Student: A methionine on a loop sits at the heart of this site on the PTS EIIB type-3 domain-containing protein.

The target is: MKKALIICAGGMSSSVIAKKTTEYLQGKGQEIELDATSASQGATTIAKDEYDLYLVSPQTKMYFANLEKAANKTNKPIVNIPPQAYVPIPMGIEKMGKLVEENI

The starting antibody Fv is: VH: EVQLVQSGAEVKKPGASVKVSCKASGYTFTFDNDHWVRQAPGQGLEWIGYINPYYRYKTYRRKFQGRVTMTADTSTSTVYMELSSLRSEDTAVYYCARTYGDTSYLLYWGQGTLVTVSS VL: DVQVTQSPSSLSASVGDRVTITCRSSQSLKYPDGINSRSWYLHKPGKAPQLLIYEVSNRASGVPDRFSGSGSGTDFTLTISSLQPEDFATYYCQQAIDGEITFGQGTKVEIK

Tutor: All structures and binding outcomes here are computed, not measured. H: and L: mark heavy and light chain residues, numbered sequentially along each chain; target residues have no prefix.

Student: One candidate has alanine in place of H:Thr103, aspartate in place of L:Tyr31 and phenylalanine in place of L:Ile35. The threonine contacts Ala9 and Gly10, the tyrosine meets Asp35, and the isoleucine grazes the Gly10 region. Is binding preserved?

Tutor: No, predicted binding is reduced. No reliable pose emerges to explain why.

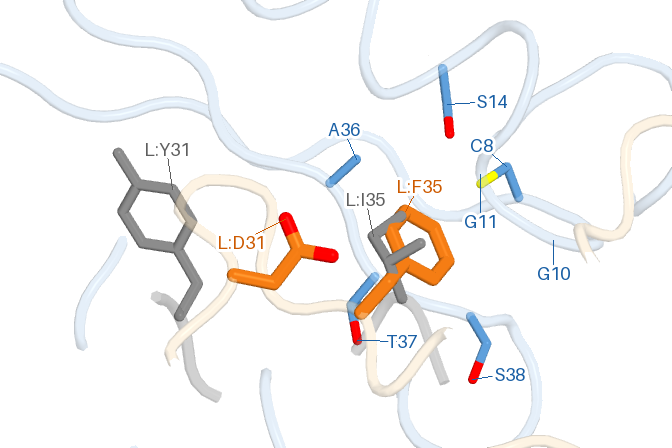
Swaps at L:Ile35 and L:Tyr31 near Gly10 and Ala36, with old side chains gray, new ones orange and target residues blue. These views use one predicted model apiece and draw its polar contacts as dashes; a bond that most other predictions lack is treated as absent in the text.

Student: H:Tyr55 rests against Val87. Alanine there, with histidine in place of L:Tyr31 and valine in place of L:Ile35, would impair recognition. True?

Tutor: True, modelled recognition suffers. The pose is uncertain, though uncovering Val87 may contribute.

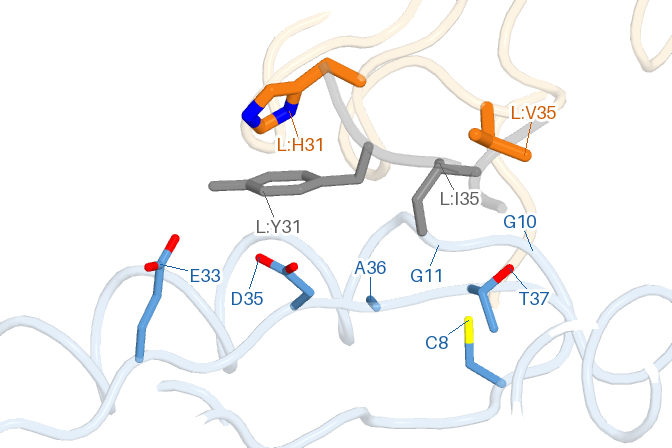
Swaps at L:Ile35 and L:Tyr31 near Gly10 and Asp35.

Student: Should I expect a boost from glutamate in place of H:Tyr100, glycine in place of H:Ser104 and aspartate in place of L:Tyr31? H:Tyr100 has no stable contact; the serine touches Met12.

Tutor: No, expect little change. Glycine only brushes Gly10 and Met12, aspartate skims Ala36, and glutamate finds no partner, so the old side chains seem dispensable.

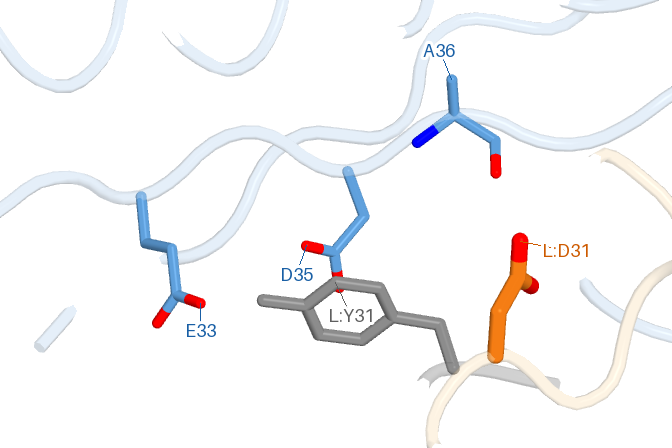
Aspartate in place of L:Tyr31, near Glu33, Asp35 and Ala36.

Student: H:Asp102 hydrogen-bonds to Tyr86 and, backbone to backbone, Met12. Does histidine there, with arginine in place of L:Tyr31, weaken binding?

Tutor: Yes, it is predicted to be far weaker, with no dependable pose. Histidine may fit poorly against this loop.

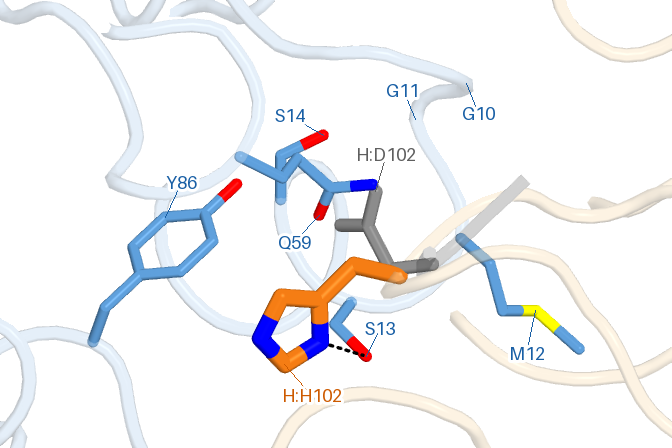
Histidine in place of H:Asp102, near Met12, Ser13 and Tyr86.

Student: L:Asp98 grazes Ser15 and Val16. Describe binding with leucine there, glycine in place of H:Ser104 and aspartate in place of L:Tyr31.

Tutor: It is expected to bind much as the parent sequence does. Leucine also reaches Lys19, but its contacts stay faint.

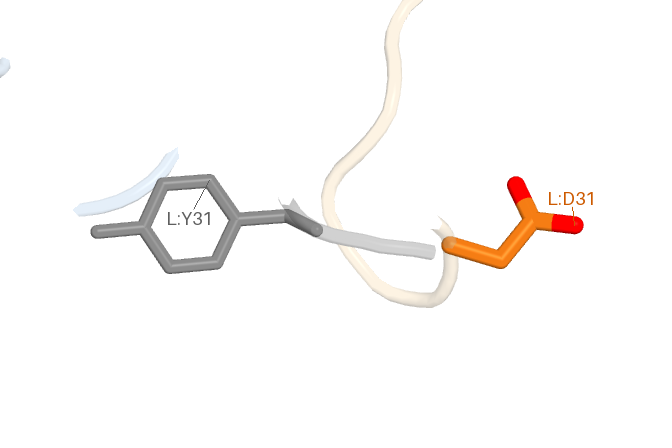
Aspartate in place of L:Tyr31, with the old binder overlaid on the new pose and no target residue nearby.

Student: Is serine in place of L:Tyr31, glutamine in place of L:Gly34 and tryptophan in place of L:Gly99 an improvement? L:Gly34 shares a backbone hydrogen bond with Ser38; L:Gly99 brushes Met12, Ser15 and Val16.

Tutor: No, a large predicted regression, without a settled pose. Either glycine position may lack room for bulk.

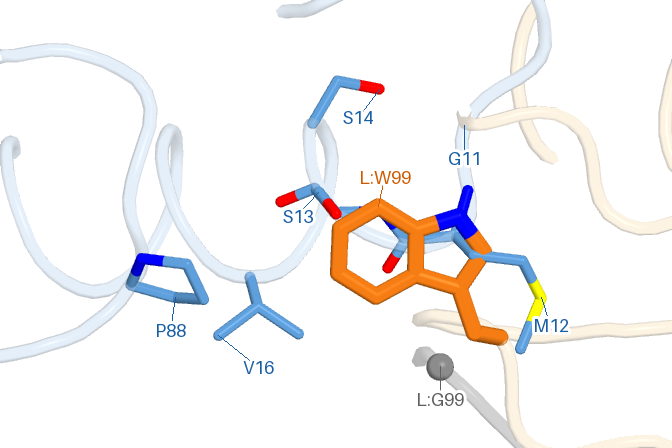
Tryptophan in place of L:Gly99, overlaid on the earlier pose near Met12 and Val16.

Student: H:Gly101 just reaches Gln59, and L:Ala96 just reaches Met12. Is binding preserved with asparagine in place of each?

Tutor: Preserved and improved in the prediction, so this becomes the parent sequence. H:Asn101 lies against Gln59, while L:Asn96 contacts Met12 and hydrogen-bonds to the Gly11 backbone. L:Ser37 gains a bond to the Gly10 backbone, and H:His35 meets Met12. Glycines leave their backbone accessible to polar groups, and these gains probably outweigh the bonds lost to Ser13 and Tyr86.

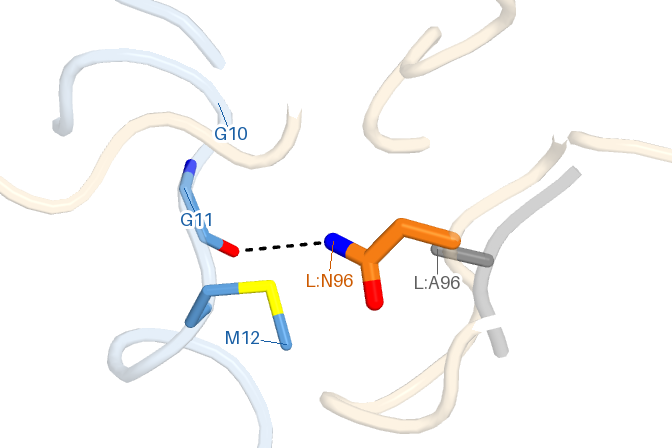
Asparagine in place of L:Ala96, beside Gly10, Gly11 and Met12.

Student: Take tyrosine in place of H:Asn33, phenylalanine in place of L:Tyr31, glutamate in place of L:Ile35 and alanine in place of L:Gly99. H:Asn33 and L:Gly99 skim Met12; the others now lack stable contacts. Recognition would suffer, true?

Tutor: True, severely in the model, and the pose is unresolved. Crowding around Met12 is one possibility.

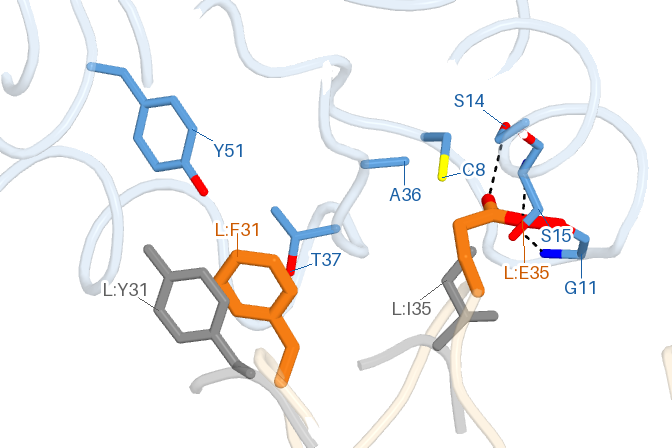
Swaps at L:Tyr31 and L:Ile35 near Ser14, Ser15 and Ala36.

Student: H:Phe31 nestles among Pro58, Gln59, Pro83 and Tyr86, and L:Asp98 now hydrogen-bonds to Ser15. Should threonine in place of H:Phe31 and glutamate in place of L:Asp98 boost binding?

Tutor: No, expect a steep decline. Threonine merely grazes Gln59, and the bonds to Ser15 and Gly11 vanish. A small side chain probably cannot replace a ring lying against prolines and tyrosine.

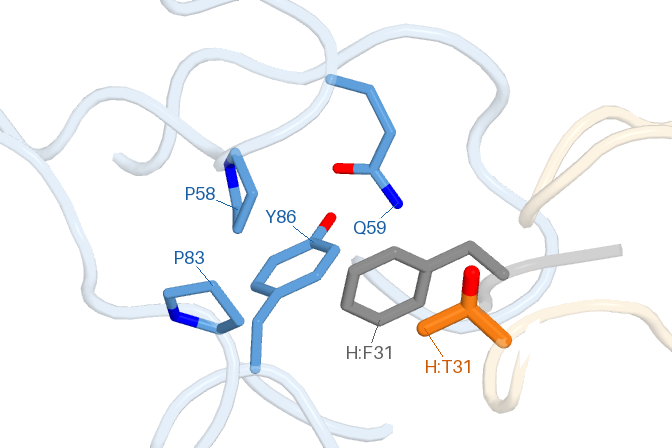
Threonine in place of H:Phe31, with Pro58, Gln59, Pro83 and Tyr86.

Student: Does alanine in place of L:Asn96, the partner of Gly11, weaken binding when paired with aspartate in place of the idle L:Tyr31?

Tutor: Yes, predicted binding is weaker. The bonds to Gly10 and Gly11 disappear, although H:Tyr57 regains Ser13. Aspartate is idle too, which points to the lost asparagine.

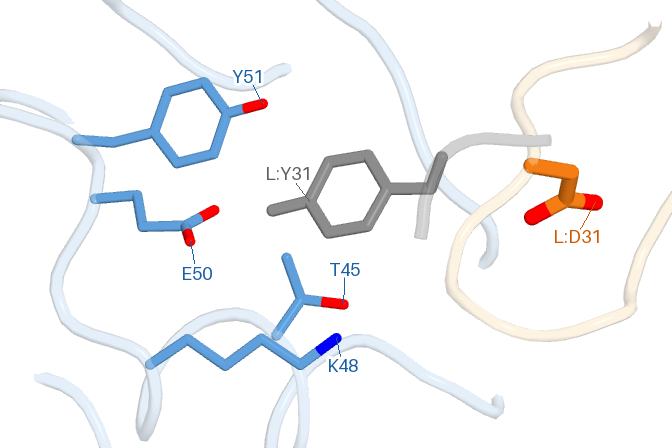
Aspartate in place of L:Tyr31, with Lys48, Glu50 and Tyr51.

Student: Describe binding with arginine in place of H:Tyr50, glycine in place of H:Ser104 and serine in place of L:Asp98. The first two residues flank Met12; the aspartate holds Ser15.

Tutor: It is modelled to bind far more weakly, with no trustworthy pose. Since the glycine is tolerated in earlier candidates, I suspect the charge beside nonpolar Met12.

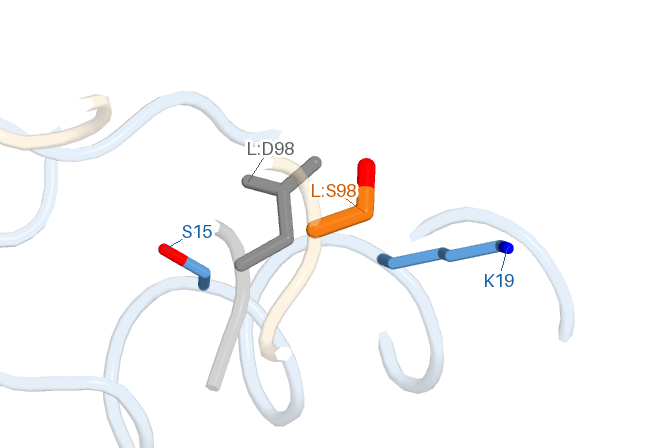
Serine in place of L:Asp98, near Ser15 and Lys19.

Student: Is alanine in place of H:Ser104, lysine in place of L:Pro32 and leucine in place of L:Asp98 an improvement? Of these, only the proline lacks a steady partner.

Tutor: Yes, a predicted improvement, and all three carry forward. Alanine fits against Gly11 and Met12, leucine lies along Ser15 and Lys19, and lysine brushes Ala36 and Thr37. Added nonpolar contact plausibly repays the lost Ser15 bond, though no swap is isolated.

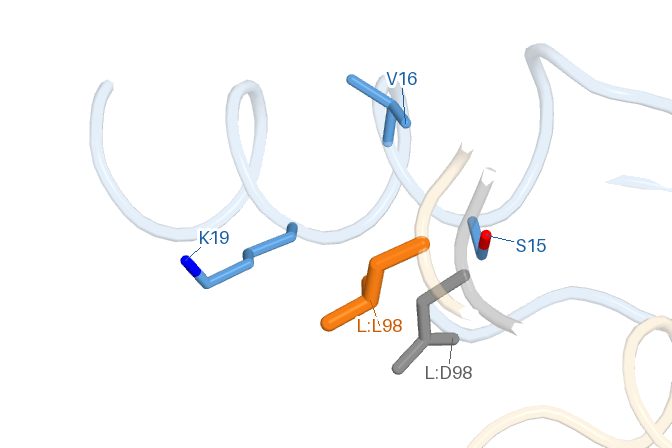
Leucine in place of L:Asp98, near Ser15, Val16 and Lys19.

Student: Is binding preserved with serine in place of H:Asp102, threonine in place of L:Asn36, leucine in place of L:Ser37 and methionine in place of L:Leu98? The aspartate now bonds to Met12 and Ser13, L:Asn36 grazes Ser38, and L:Ser37 bonds to Gly10.

Tutor: No, computed binding falls sharply. The placement is unclear, but removing polar partners of the methionine's loop could explain it.

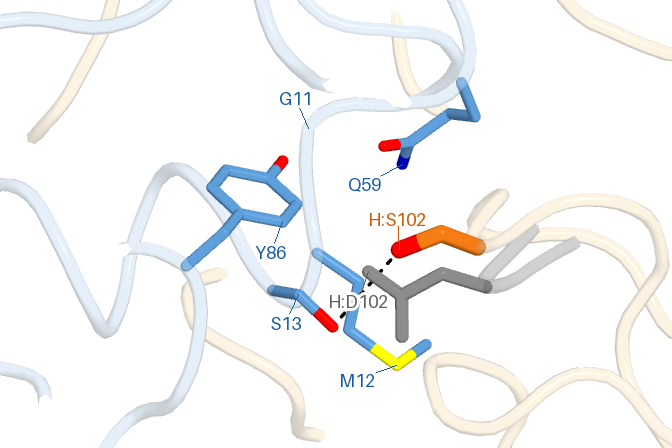
Serine in place of H:Asp102, near Met12 and Ser13.

Student: Consider tryptophan in place of H:Phe31, glutamate in place of H:Tyr100, serine in place of L:Asn36 and glycine in place of L:Leu98. Changing these, including the partners of Pro58 and Lys19, would impair recognition. True?

Tutor: Not true; predicted recognition stays about level, and the parent sequence stands. Tryptophan covers Pro58, Pro83 and Tyr86 and bonds to the Tyr86 backbone, while serine bonds to Ser38. These gains may offset glycine's thinner contact.

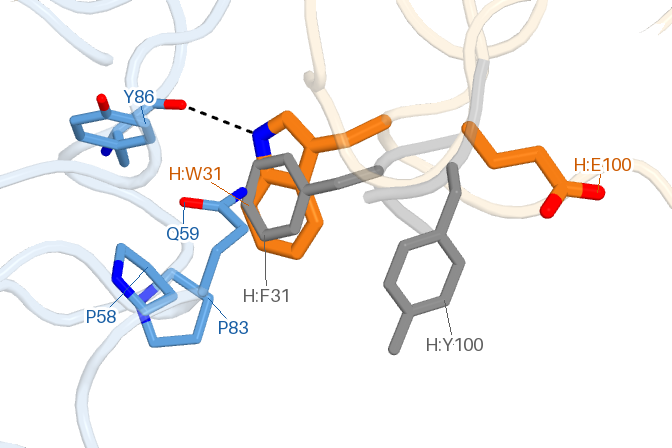
Swaps at H:Phe31 and H:Tyr100, with Pro58, Pro83 and Tyr86.

Student: Should I expect a boost from threonine in place of H:Phe31, by the prolines, and methionine in place of L:Leu98, by Ser15 and Lys19?

Tutor: No, expect a large decline. Methionine keeps leucine's contacts, whereas threonine only skims Gln59, which again implicates the missing ring.

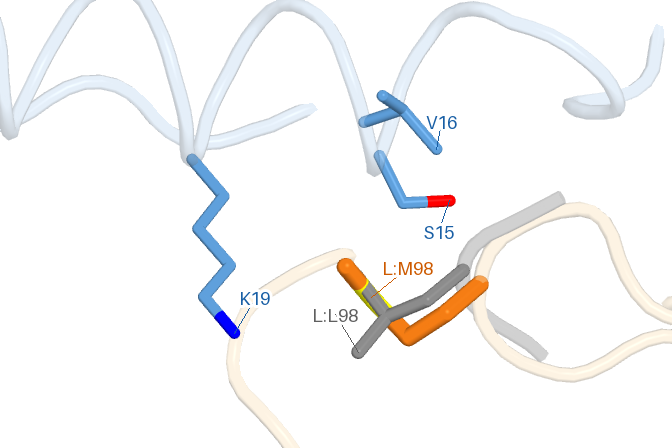
Methionine in place of L:Leu98, near Ser15 and Lys19.

Student: Does tyrosine in place of H:Asp102, asparagine in place of L:Lys30, glutamine in place of L:Asn36 and tryptophan in place of L:Glu100 weaken binding? The aspartate holds Met12 and Ser13, the lysine forms a salt bridge with Glu33, and L:Glu100 has no stable contact.

Tutor: Yes, greatly in the prediction, leaving no clear pose. Bulk beside Ser13 and the removed salt bridge are both suspects.

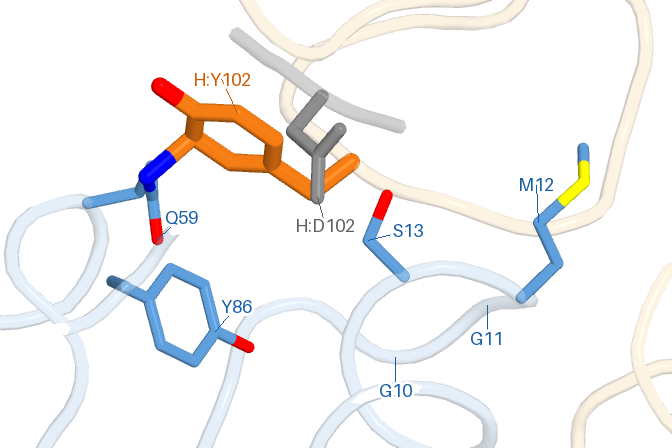
Tyrosine in place of H:Asp102, near Met12, Ser13 and Tyr86.

Student: Describe binding with glycine in place of H:Thr103, alanine in place of L:Tyr31, tyrosine in place of L:Asp33 and valine in place of L:Ile35. Currently H:Thr103 grazes Gly11 and Met12, L:Tyr31 contacts Ser15 and Ala18, L:Asp33 bonds to Ser14, and L:Ile35 is unengaged.

Tutor: It is predicted to bind more tightly, and all four swaps stay. L:Tyr33 spreads over Ser15, Ala18, Lys19 and Thr22, and both it and L:Gly34 make backbone hydrogen bonds to Asp35. The other new residues touch only lightly, and H:Phe31 loses Gln59. The new ring seems to take over the helix from L:Tyr31 and cover more of it, though the swaps cannot be separated.

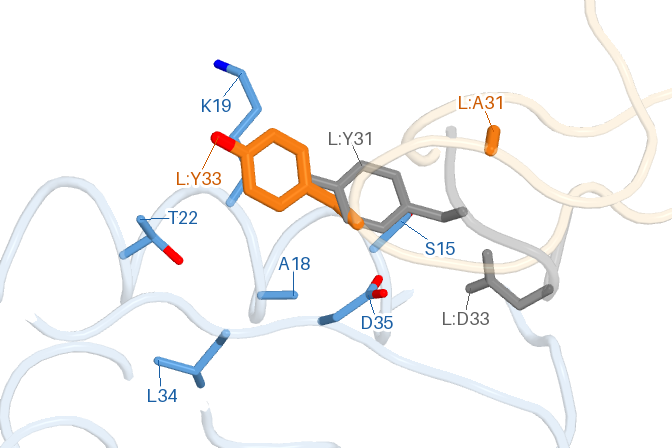
Swaps at L:Asp33 and L:Tyr31 near Ser15, Lys19 and Asp35, with the old binder overlaid on the new pose.

Student: Which candidate is best overall?

Tutor: That one, with predicted binding far better than at the start.

Its sequence is: VH: EVQLVQSGAEVKKPGASVKVSCKASGYTFTFDNDHWVRQAPGQGLEWIGYINPYYRYKTYRRKFQGRVTMTADTSTSTVYMELSSLRSEDTAVYYCARTYNDGAYLLYWGQGTLVTVSS VL: DVQVTQSPSSLSASVGDRVTITCRSSQSLKAKYGVNSRSWYLHKPGKAPQLLIYEVSNRASGVPDRFSGSGSGTDFTLTISSLQPEDFATYYCQQNILGEITFGQGTKVEIK

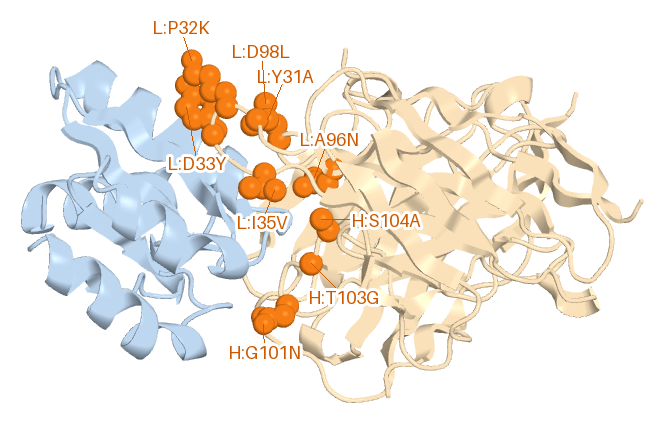
The whole final complex, target pale blue and binder pale orange, with side chains that differ from the start as orange spheres.

Student: What does this target want from a binder?

Tutor: The predictions favor enclosing Met12 with H:His35, H:Tyr50, L:Ile101 and a small residue such as H:Ala104, while compact polar residues, H:Asp102 and L:Asn96, hydrogen-bond to the backbone from Gly11 to Ser13. They favor an aromatic ring at H:31 against Pro58, Pro83 and Tyr86, with H:Asn101 on Gln59 and H:Tyr55 and H:Tyr57 over Val87. L:Tyr33 and L:Leu98 offer nonpolar surface to the Ser15 helix, and L:Lys30 pairs with Asp35.

They disfavor shrinking H:Phe31, replacing H:Asp102 or L:Asn96, and adding bulk or positive charge around Met12, although each warning rests on candidates with several swaps.